Nanobody variants against an Alicyclobacillus PepSY domain-containing protein

The nanobody covered a face of this Alicyclobacillus PepSY domain-containing protein made up of several strands, neighboring loops and nearby helices, where arginines lay beside hydrophobic side chains. All structures and outcomes described here came from computation rather than experiment.

Target sequence: MNSSVQVSREALRAAFLASREAYTKKLQKYAKCSPSEAKKVIESAHPNMKIDNLELRNIRTNLVYMATAENDDNRFLVVIDAGNAKVLLDRPLPTHHERVFAGG

Starting nanobody sequence: QVQLQESGGGLVQAGGSLRLSCAVSGIDVSDADAYWYRQAPGKQRELVAIIFDYGGTDYADSAKGRFTISRDNTKNTVYLQMDNLKPEDTAVYYCNAYVFFLHYWGQGTQVTVSS

Backbone model:
């Protein structure tokens, strides 16, 4: 996947020993869309699902929001471009029931 | 396919050192949180050390000051340096990678510390 905002690992080097919160704040400076915009896009793609674990992450220098969308029957990984709010990845995950039994 | 392969275990005398390696394929370790767990016979598996995607680390109390987790992104490998080993460190050691909300496990490597 390729996002519209790229952040090099060198640009983030000073934060790699810091807390998750400090790292996220540094990443937020590069994002061109907000967590609220990303959540709205996910909600539109997966109506009537709970959006959990929304995080701003830098994956292979691609700045993205990642979250799960889930209900009783389905769970999805959703990845949103932090530059333009487009969906970069939307794929099924094991449900909480399946996750318990798939542990080994 | 994501695969994790531990190595570097073995028999060592108390006070000695070992370095465990976890070679990872299918993902970049720099995108993952990586863990070392251990399980002694008859005991529950316990967390030993964490290295987060952003580079921060954390350790179980039993490992602090003696064990160091690290990774080499160019080799896609996670390490656990274990110093001043004690008989109670005897266990199977497992690496684990957490990425995209999924945990991936290695098969484990045996560490045996003789008194």
């Amino acid at each position: 996947m390729n996002s519209s905002v790229q952040v090099s690992r060198e640009a983030l080097r000073a934060a790699f020993l810091a807390s998750r919160e400090a790292y996220t704040k540094k990443l937020q400076k590069y994002a061109k869309c907000s967590p609220s915009e990303a959540k709205k896009v996910i909600e539109s793609a997966h109506p009537n699902m709970k959006i959990d674990n929304l995080e701003l992450r830098n994956i292979r220098t691609n700045l993205v929001y990642m979250a799960t969308a889930e209900n009783d029957d389905n769970r999805f990984l959703v990845v949103i471009d932090a530059g333009n709010a487009k969906v970069l990845l939307d794929r099924p995950l094991p449900t909480h029931h399946e996750r318990v039994f798939a542990g080994g | 396919q994501v695969q994790l392969q531990e190595s570097g275990g073995g028999l060592v005398q108390a006070g000695g050192s070992l370095r465990l390696s976890c070679a990872v394929s299918g993902i970049d370790v720099s995108d993952a949180d990586a863990y070392w767990y251990r399980q002694a016979p008859g005991k529950q598996r316990e967390l030993v050390a964490i290295i987060f995607d952003y580079g921060g680390t954390d350790y179980a109390d039993s490992a602090k000051g003696r064990f160091t987790i690290s990774r080499d992104n160019t080799k896609n490998t996670v390490y656990l340096q274990m110093d001043n080993l004690k008989p109670e460190d005897t266990a199977v050691y497992y690496c684990n990678a957490y990425v995209f909300f999924l945990h991936y496990w290695g098969q484990g490597t045996q560490v045996t510390v003789s008194s």

Numbering ran sequentially along each chain, not by an antibody scheme. The binder's CDR1 began near target Arg9 and Arg60, CDR2 near target Arg20 and Tyr23, and CDR3 near target Met66 and Leu77. Each variant was made from the best design so far, called the parent, and compared with it. All mutations were in the binder.

Asp31Val replaced a CDR1 aspartate that formed salt bridges with target Arg9 and Arg60, lay against Ile59, and made hydrogen bonds involving backbone atoms with Arg57 and Arg60. The computed result was weaker binding, and the parent stayed. No reliable pose emerged; valine probably could not make up for the lost polar contacts.

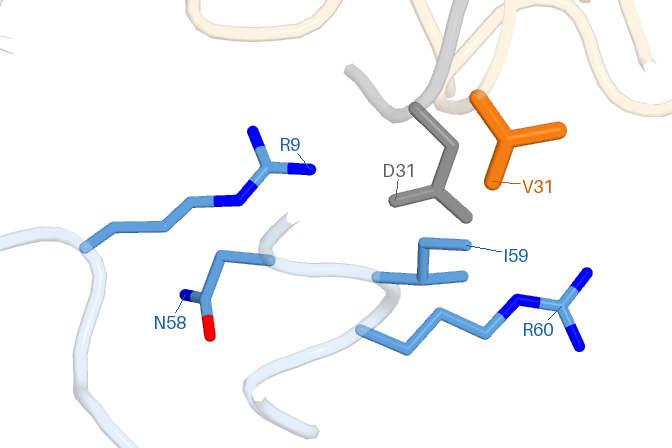
Asp31Val near target Arg9, Ile59 and Arg60, with the old side chain in gray, the new one in orange and target residues in blue. The close-ups each come from a single predicted structure, whose polar contacts are dashed; some don't hold up in repeat predictions, and the text doesn't count them.

Asp31Tyr and Asp53Tyr changed the same aspartate and one in CDR2 that paired with target Arg20 and Arg57. Against the parent, this variant was predicted to bind tighter, and it became the new parent. The pose shifted, and binder Ser30 lost its hydrogen bond to target Arg9. Tyr31 kept the backbone bond to target Arg57 and rested on Ile59 and Arg60, while Tyr53 lay against target Arg20, Tyr23 and Arg57. Aromatic rings can stack on arginine, which may have offset the lost salt bridges, but neither mutation was tested alone.

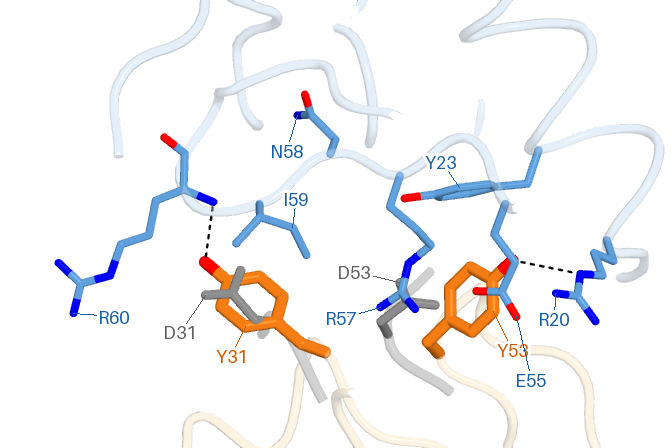
Asp31Tyr and Asp53Tyr beside target Arg20, Tyr23, Arg57, Ile59 and Arg60.

Tyr31Glu, Tyr54Leu and Leu102Val altered all three loops. Tyr31 had touched target Arg57, Ile59 and Arg60, Tyr54 had covered target Ala18, Ser19, Arg20 and Tyr23, and Leu102 had met target Pro94. The parent was expected to remain the far better binder. The variant had no dependable pose, and the loss could not be assigned to one mutation.

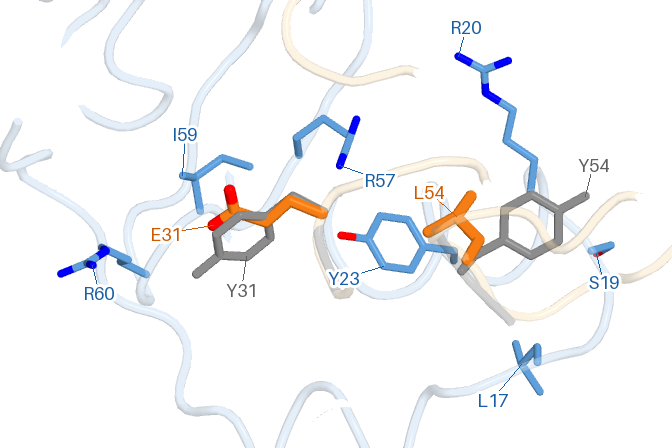
Tyr54Leu and Tyr31Glu laid onto the parent's pose, near target Arg20, Tyr23, Ile59 and Arg60.

Tyr54Asn changed only the CDR2 ring covering target Ala18 to Arg20 and Tyr23. With asparagine present, the modelled hold on the target loosened greatly, and the mutation was dropped. The binder could not be placed with confidence, suggesting that a small amide was a poor substitute for a broad ring on this patch.

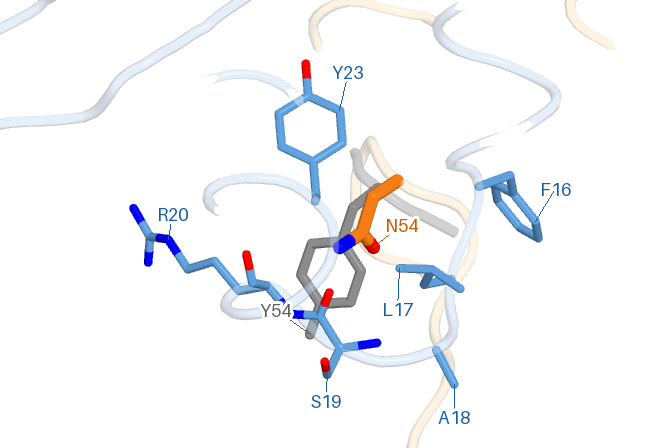
Tyr54Asn laid onto the parent's pose, near target Ala18, Ser19, Arg20 and Tyr23.

Tyr54Pro and Gly56Asn replaced that ring and a nearby glycine that grazed target Leu17 and Ala18. With both applied, predicted binding was sharply reduced, so the parent was kept. No convincing pose was found. Besides removing the ring, the pair may have restricted the shapes open to the CDR2 backbone.

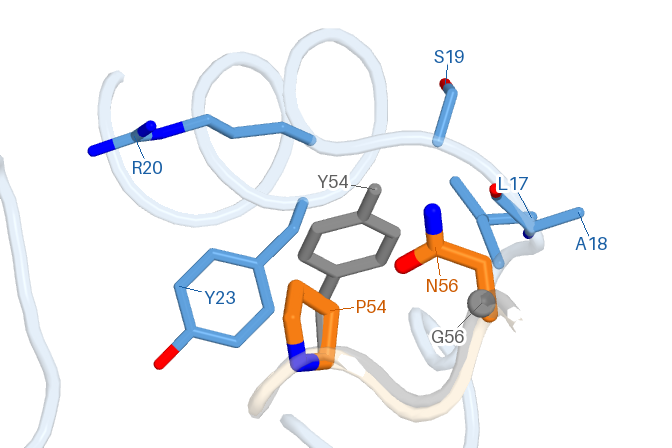
Tyr54Pro and Gly56Asn laid onto the parent's pose, near target Leu17, Ala18, Arg20 and Tyr23.

Tyr31Ile and Phe100Met replaced the ring beside target Ile59 and Arg60 and a CDR3 ring resting on target Ile59, Met66 and Leu77. The calculation gave much weaker binding, and neither was retained. The pose was uncertain. Both new residues were hydrophobic, so shape may have mattered at one or both sites.

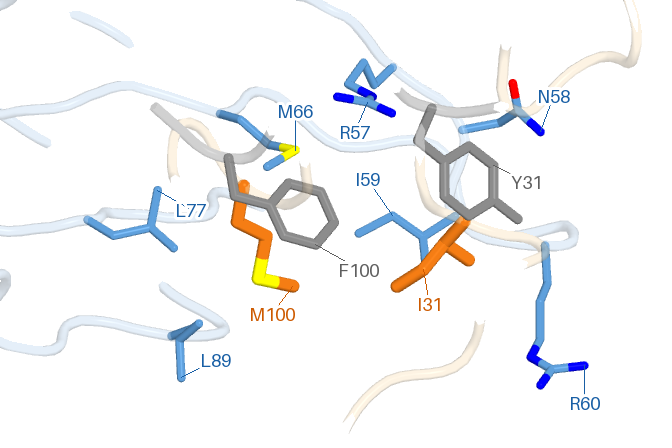
Phe100Met and Tyr31Ile near target Ile59, Arg60, Met66 and Leu77.

Ser30Asp, Tyr31Asp and Phe100Tyr changed a serine with no lasting target contact along with the same two rings. Compared with the parent, the variant was predicted to bind far tighter, and it took over as parent. In a shifted pose, Asp30 only brushed target Arg9 and Arg13. Asp31 kept its contacts with target Arg57 and Ile59 and regained the hydrogen bond to the Arg60 backbone, while Tyr100 touched the same residues as phenylalanine had. Binder Gly26 gained a backbone hydrogen bond to target Arg60, and binder Asp28 a salt bridge with target Arg9. A more acidic CDR1 plausibly suited these arginines, though no single mutation could be credited.

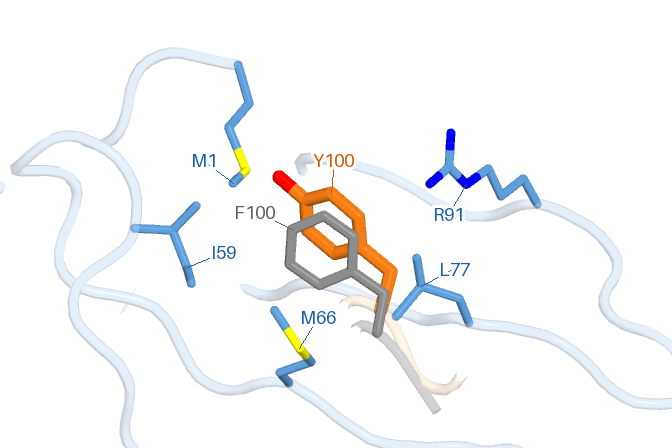
Phe100Tyr near target Ile59, Met66, Leu77 and Arg91.

Asp30Trp, Asp31Met and Tyr100Gln replaced the three residues just introduced, which lay by target Arg9, Ile59 and Met66, respectively. The parent was expected to outperform this variant by a wide margin and was kept. No trustworthy pose appeared, perhaps because CDR1 lost negative charge while CDR3 lost a ring.

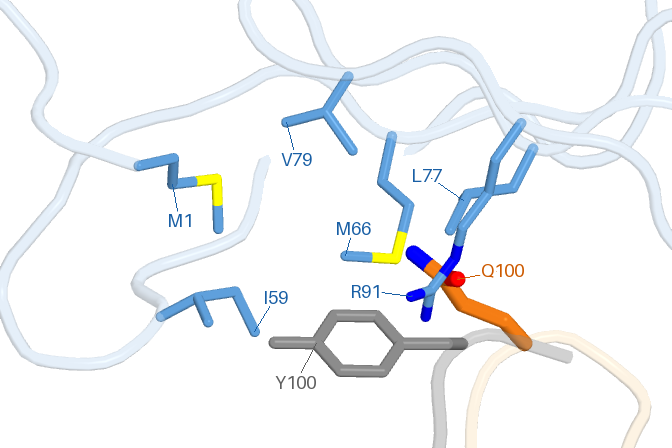
Tyr100Gln laid onto the parent's pose, near target Ile59, Met66 and Leu77.

Asp31Tyr, Tyr35Leu and Tyr53Ile changed the aspartate bonded to target Arg57 and Arg60, a tyrosine without steady target contact, and the ring against target Tyr23 and Arg57. With these present, the predicted grip slackened greatly, and the parent stood. The binder's position was unresolved. Tyr31 had worked in an earlier parent, so the other mutations or the changed background may have been responsible.

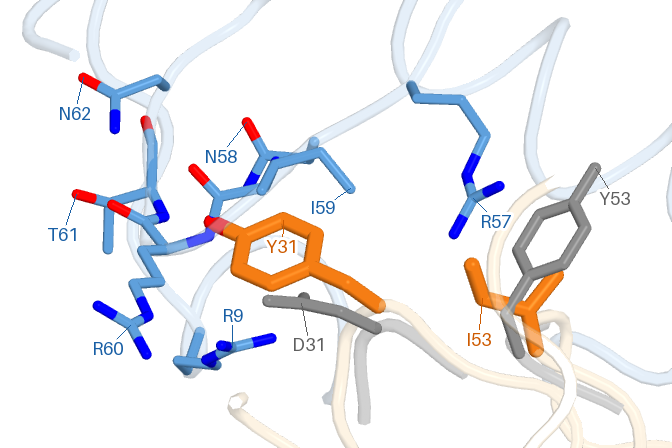
Asp31Tyr and Tyr53Ile laid onto the parent's pose, near target Arg9, Arg57, Ile59 and Arg60.

Phe101Leu replaced a CDR3 ring nestled among target Asn53, Met66, Ala67, Thr68, Leu77 and Leu93. With leucine there, modelled binding was greatly reduced, and phenylalanine stayed. Leu101 still reached target Thr68, Leu77 and Leu93 but lost Asn53, Met66 and Ala67. It was apparently too small to fill the site.

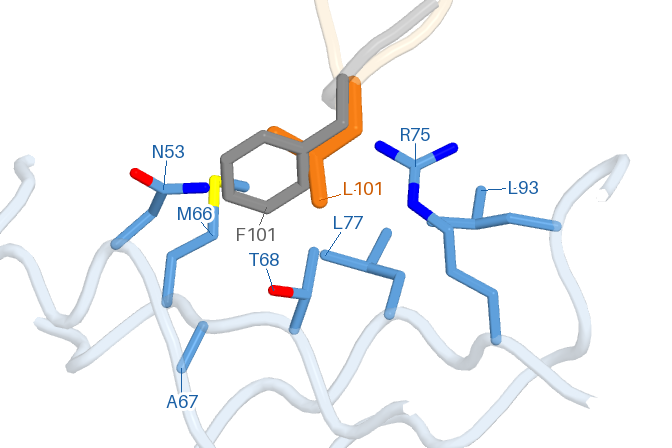
Phe101Leu among target Asn53, Met66, Ala67, Thr68, Leu77 and Leu93.

Asp28Glu, Tyr35His and Tyr54Leu altered the aspartate pairing with target Arg9 and Arg60, the noncontacting tyrosine, and the ring over target Ala18 to Arg20. Computed binding was much weaker, and the variant was set aside. It lacked a credible pose. Losing the Tyr54 ring could have been enough, leaving the other effects unknown.

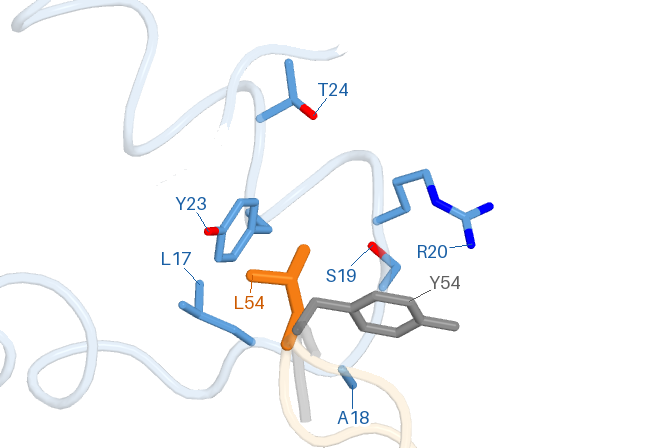
Tyr54Leu laid onto the parent's pose, near target Ala18, Ser19, Arg20 and Tyr23.

Gly55Trp and Phe101Gln replaced a CDR2 glycine that skimmed target Leu17 and the ring beside target Met66 and Leu77. Relative to the parent, the variant was predicted to bind far more weakly and was discarded. Its pose was unreliable. Polar glutamine probably suited the largely hydrophobic site poorly, and tryptophan may have crowded CDR2.

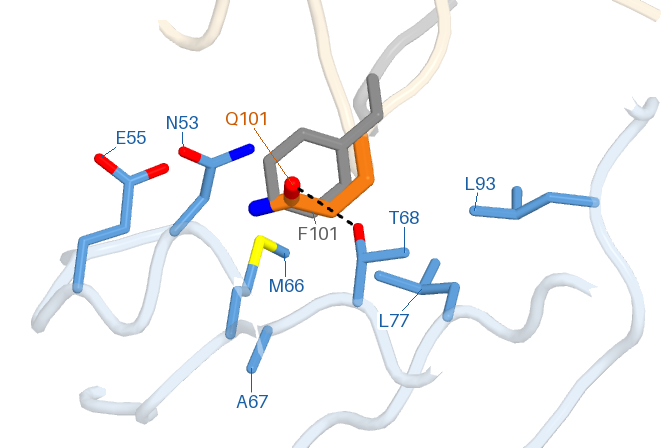
Phe101Gln among target Asn53, Met66, Thr68, Leu77 and Leu93.

Asp30Ser, Tyr53Asp and Tyr54Phe changed the aspartate at the edge of target Arg9 and Arg13 and both CDR2 rings touching target Tyr23. The parent was expected to stay far ahead as a binder and was retained. No firm pose resulted. Ser30 and Asp53 had both been in the starting design, so their return may have undone earlier gains.

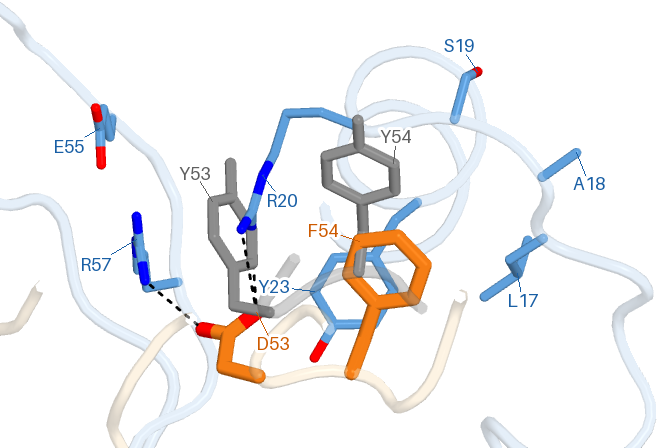
Tyr54Phe and Tyr53Asp near target Ser19, Arg20, Tyr23 and Arg57.

Val99Leu lengthened a CDR3 side chain that had no consistent target contact. With leucine present, the predicted hold tightened, and this variant became the parent. Leu99 lightly touched target Arg57 and Ile59, while binder Tyr100 lost its contact with Ile59. The longer side chain may have filled a gap, but such faint contacts did not fully explain the gain.

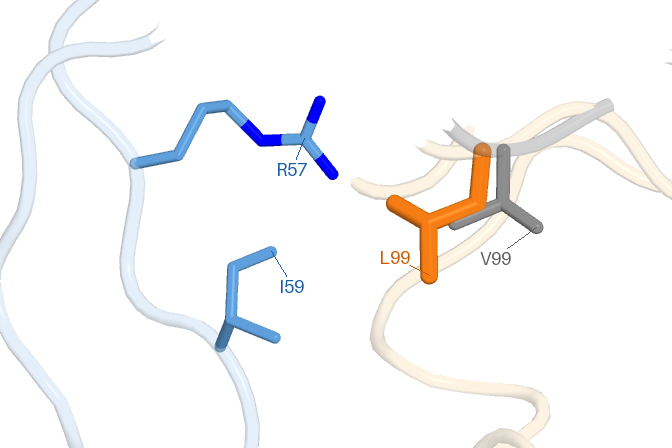
Val99Leu beside target Arg57 and Ile59.

Tyr54Phe, now alone, removed the hydroxyl from the ring on target Ala18, Ser19, Arg20 and Tyr23. Predicted binding was roughly maintained, and the parent kept its tyrosine. Phe54 touched the same residues, implying that the ring mattered more than the hydroxyl and that the earlier loss involving Tyr54Phe probably came from its companion mutations.

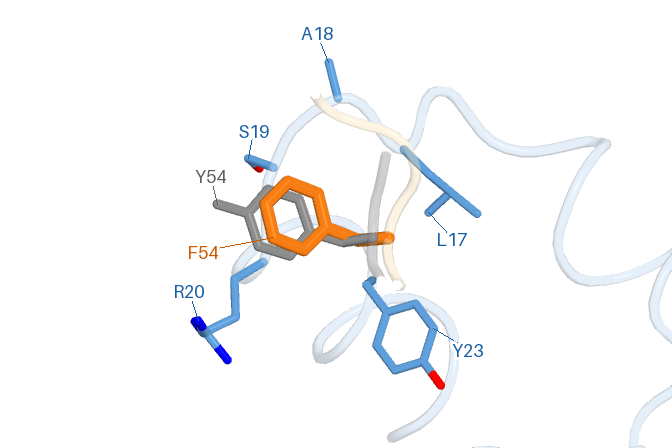
Tyr54Phe beside target Ala18, Ser19, Arg20 and Tyr23.

Tyr54His and Phe101Trp put different aromatics on the target's Arg20 patch and in its site around Met66 and Leu77. The computation gave far weaker binding, leaving the parent in place. No pose was well supported. Histidine may have been too small and polar, or tryptophan too bulky; the pair did not distinguish these possibilities.

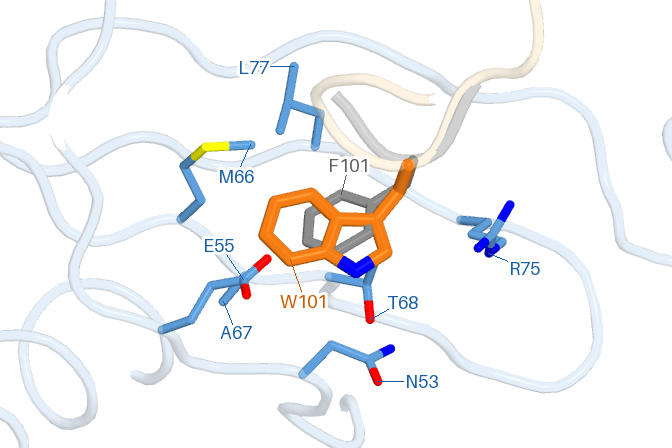
Phe101Trp laid onto the parent's pose, near target Asn53, Met66, Thr68 and Leu77.

The best design overall was the Val99Leu variant, which also carried Ser30Asp, Asp53Tyr and Phe100Tyr relative to the start. It had a confidently modelled interface and was predicted to bind far better than the starting nanobody.

Final nanobody sequence: QVQLQESGGGLVQAGGSLRLSCAVSGIDVDDADAYWYRQAPGKQRELVAIIFYYGGTDYADSAKGRFTISRDNTKNTVYLQMDNLKPEDTAVYYCNAYLYFLHYWGQGTQVTVSS

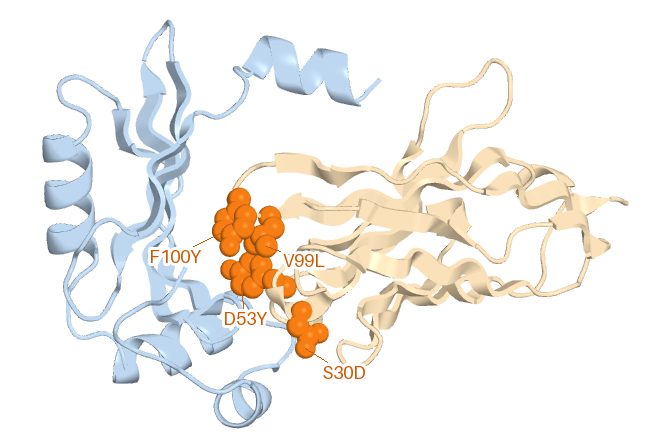
The final complex, with the target in pale blue, the binder in pale orange and side chains differing from the start as orange spheres.

The predictions favored an acidic CDR1, with Asp28 pairing with target Arg9 and Arg60, and Asp31 pairing with Arg9 and hydrogen bonding to Arg57 and Arg60. In CDR2 they favored rings: Tyr53 against target Tyr23 and Arg57, and tyrosine or phenylalanine at 54 over target Ala18 to Arg20 and Tyr23. In CDR3 they favored Leu99, an aromatic at 100 on target Met66 and Leu77, and Phe101 filling the adjoining site, with Leu102 resting on target Leu93 and Pro94.

The clearest things to avoid, each predicted to weaken binding on its own, were valine at 31, asparagine at 54 and leucine at 101. More tentatively, since the evidence came from combined mutations, the predictions disfavored giving up the rings at 53 and 100 or placing glutamine or tryptophan at 101.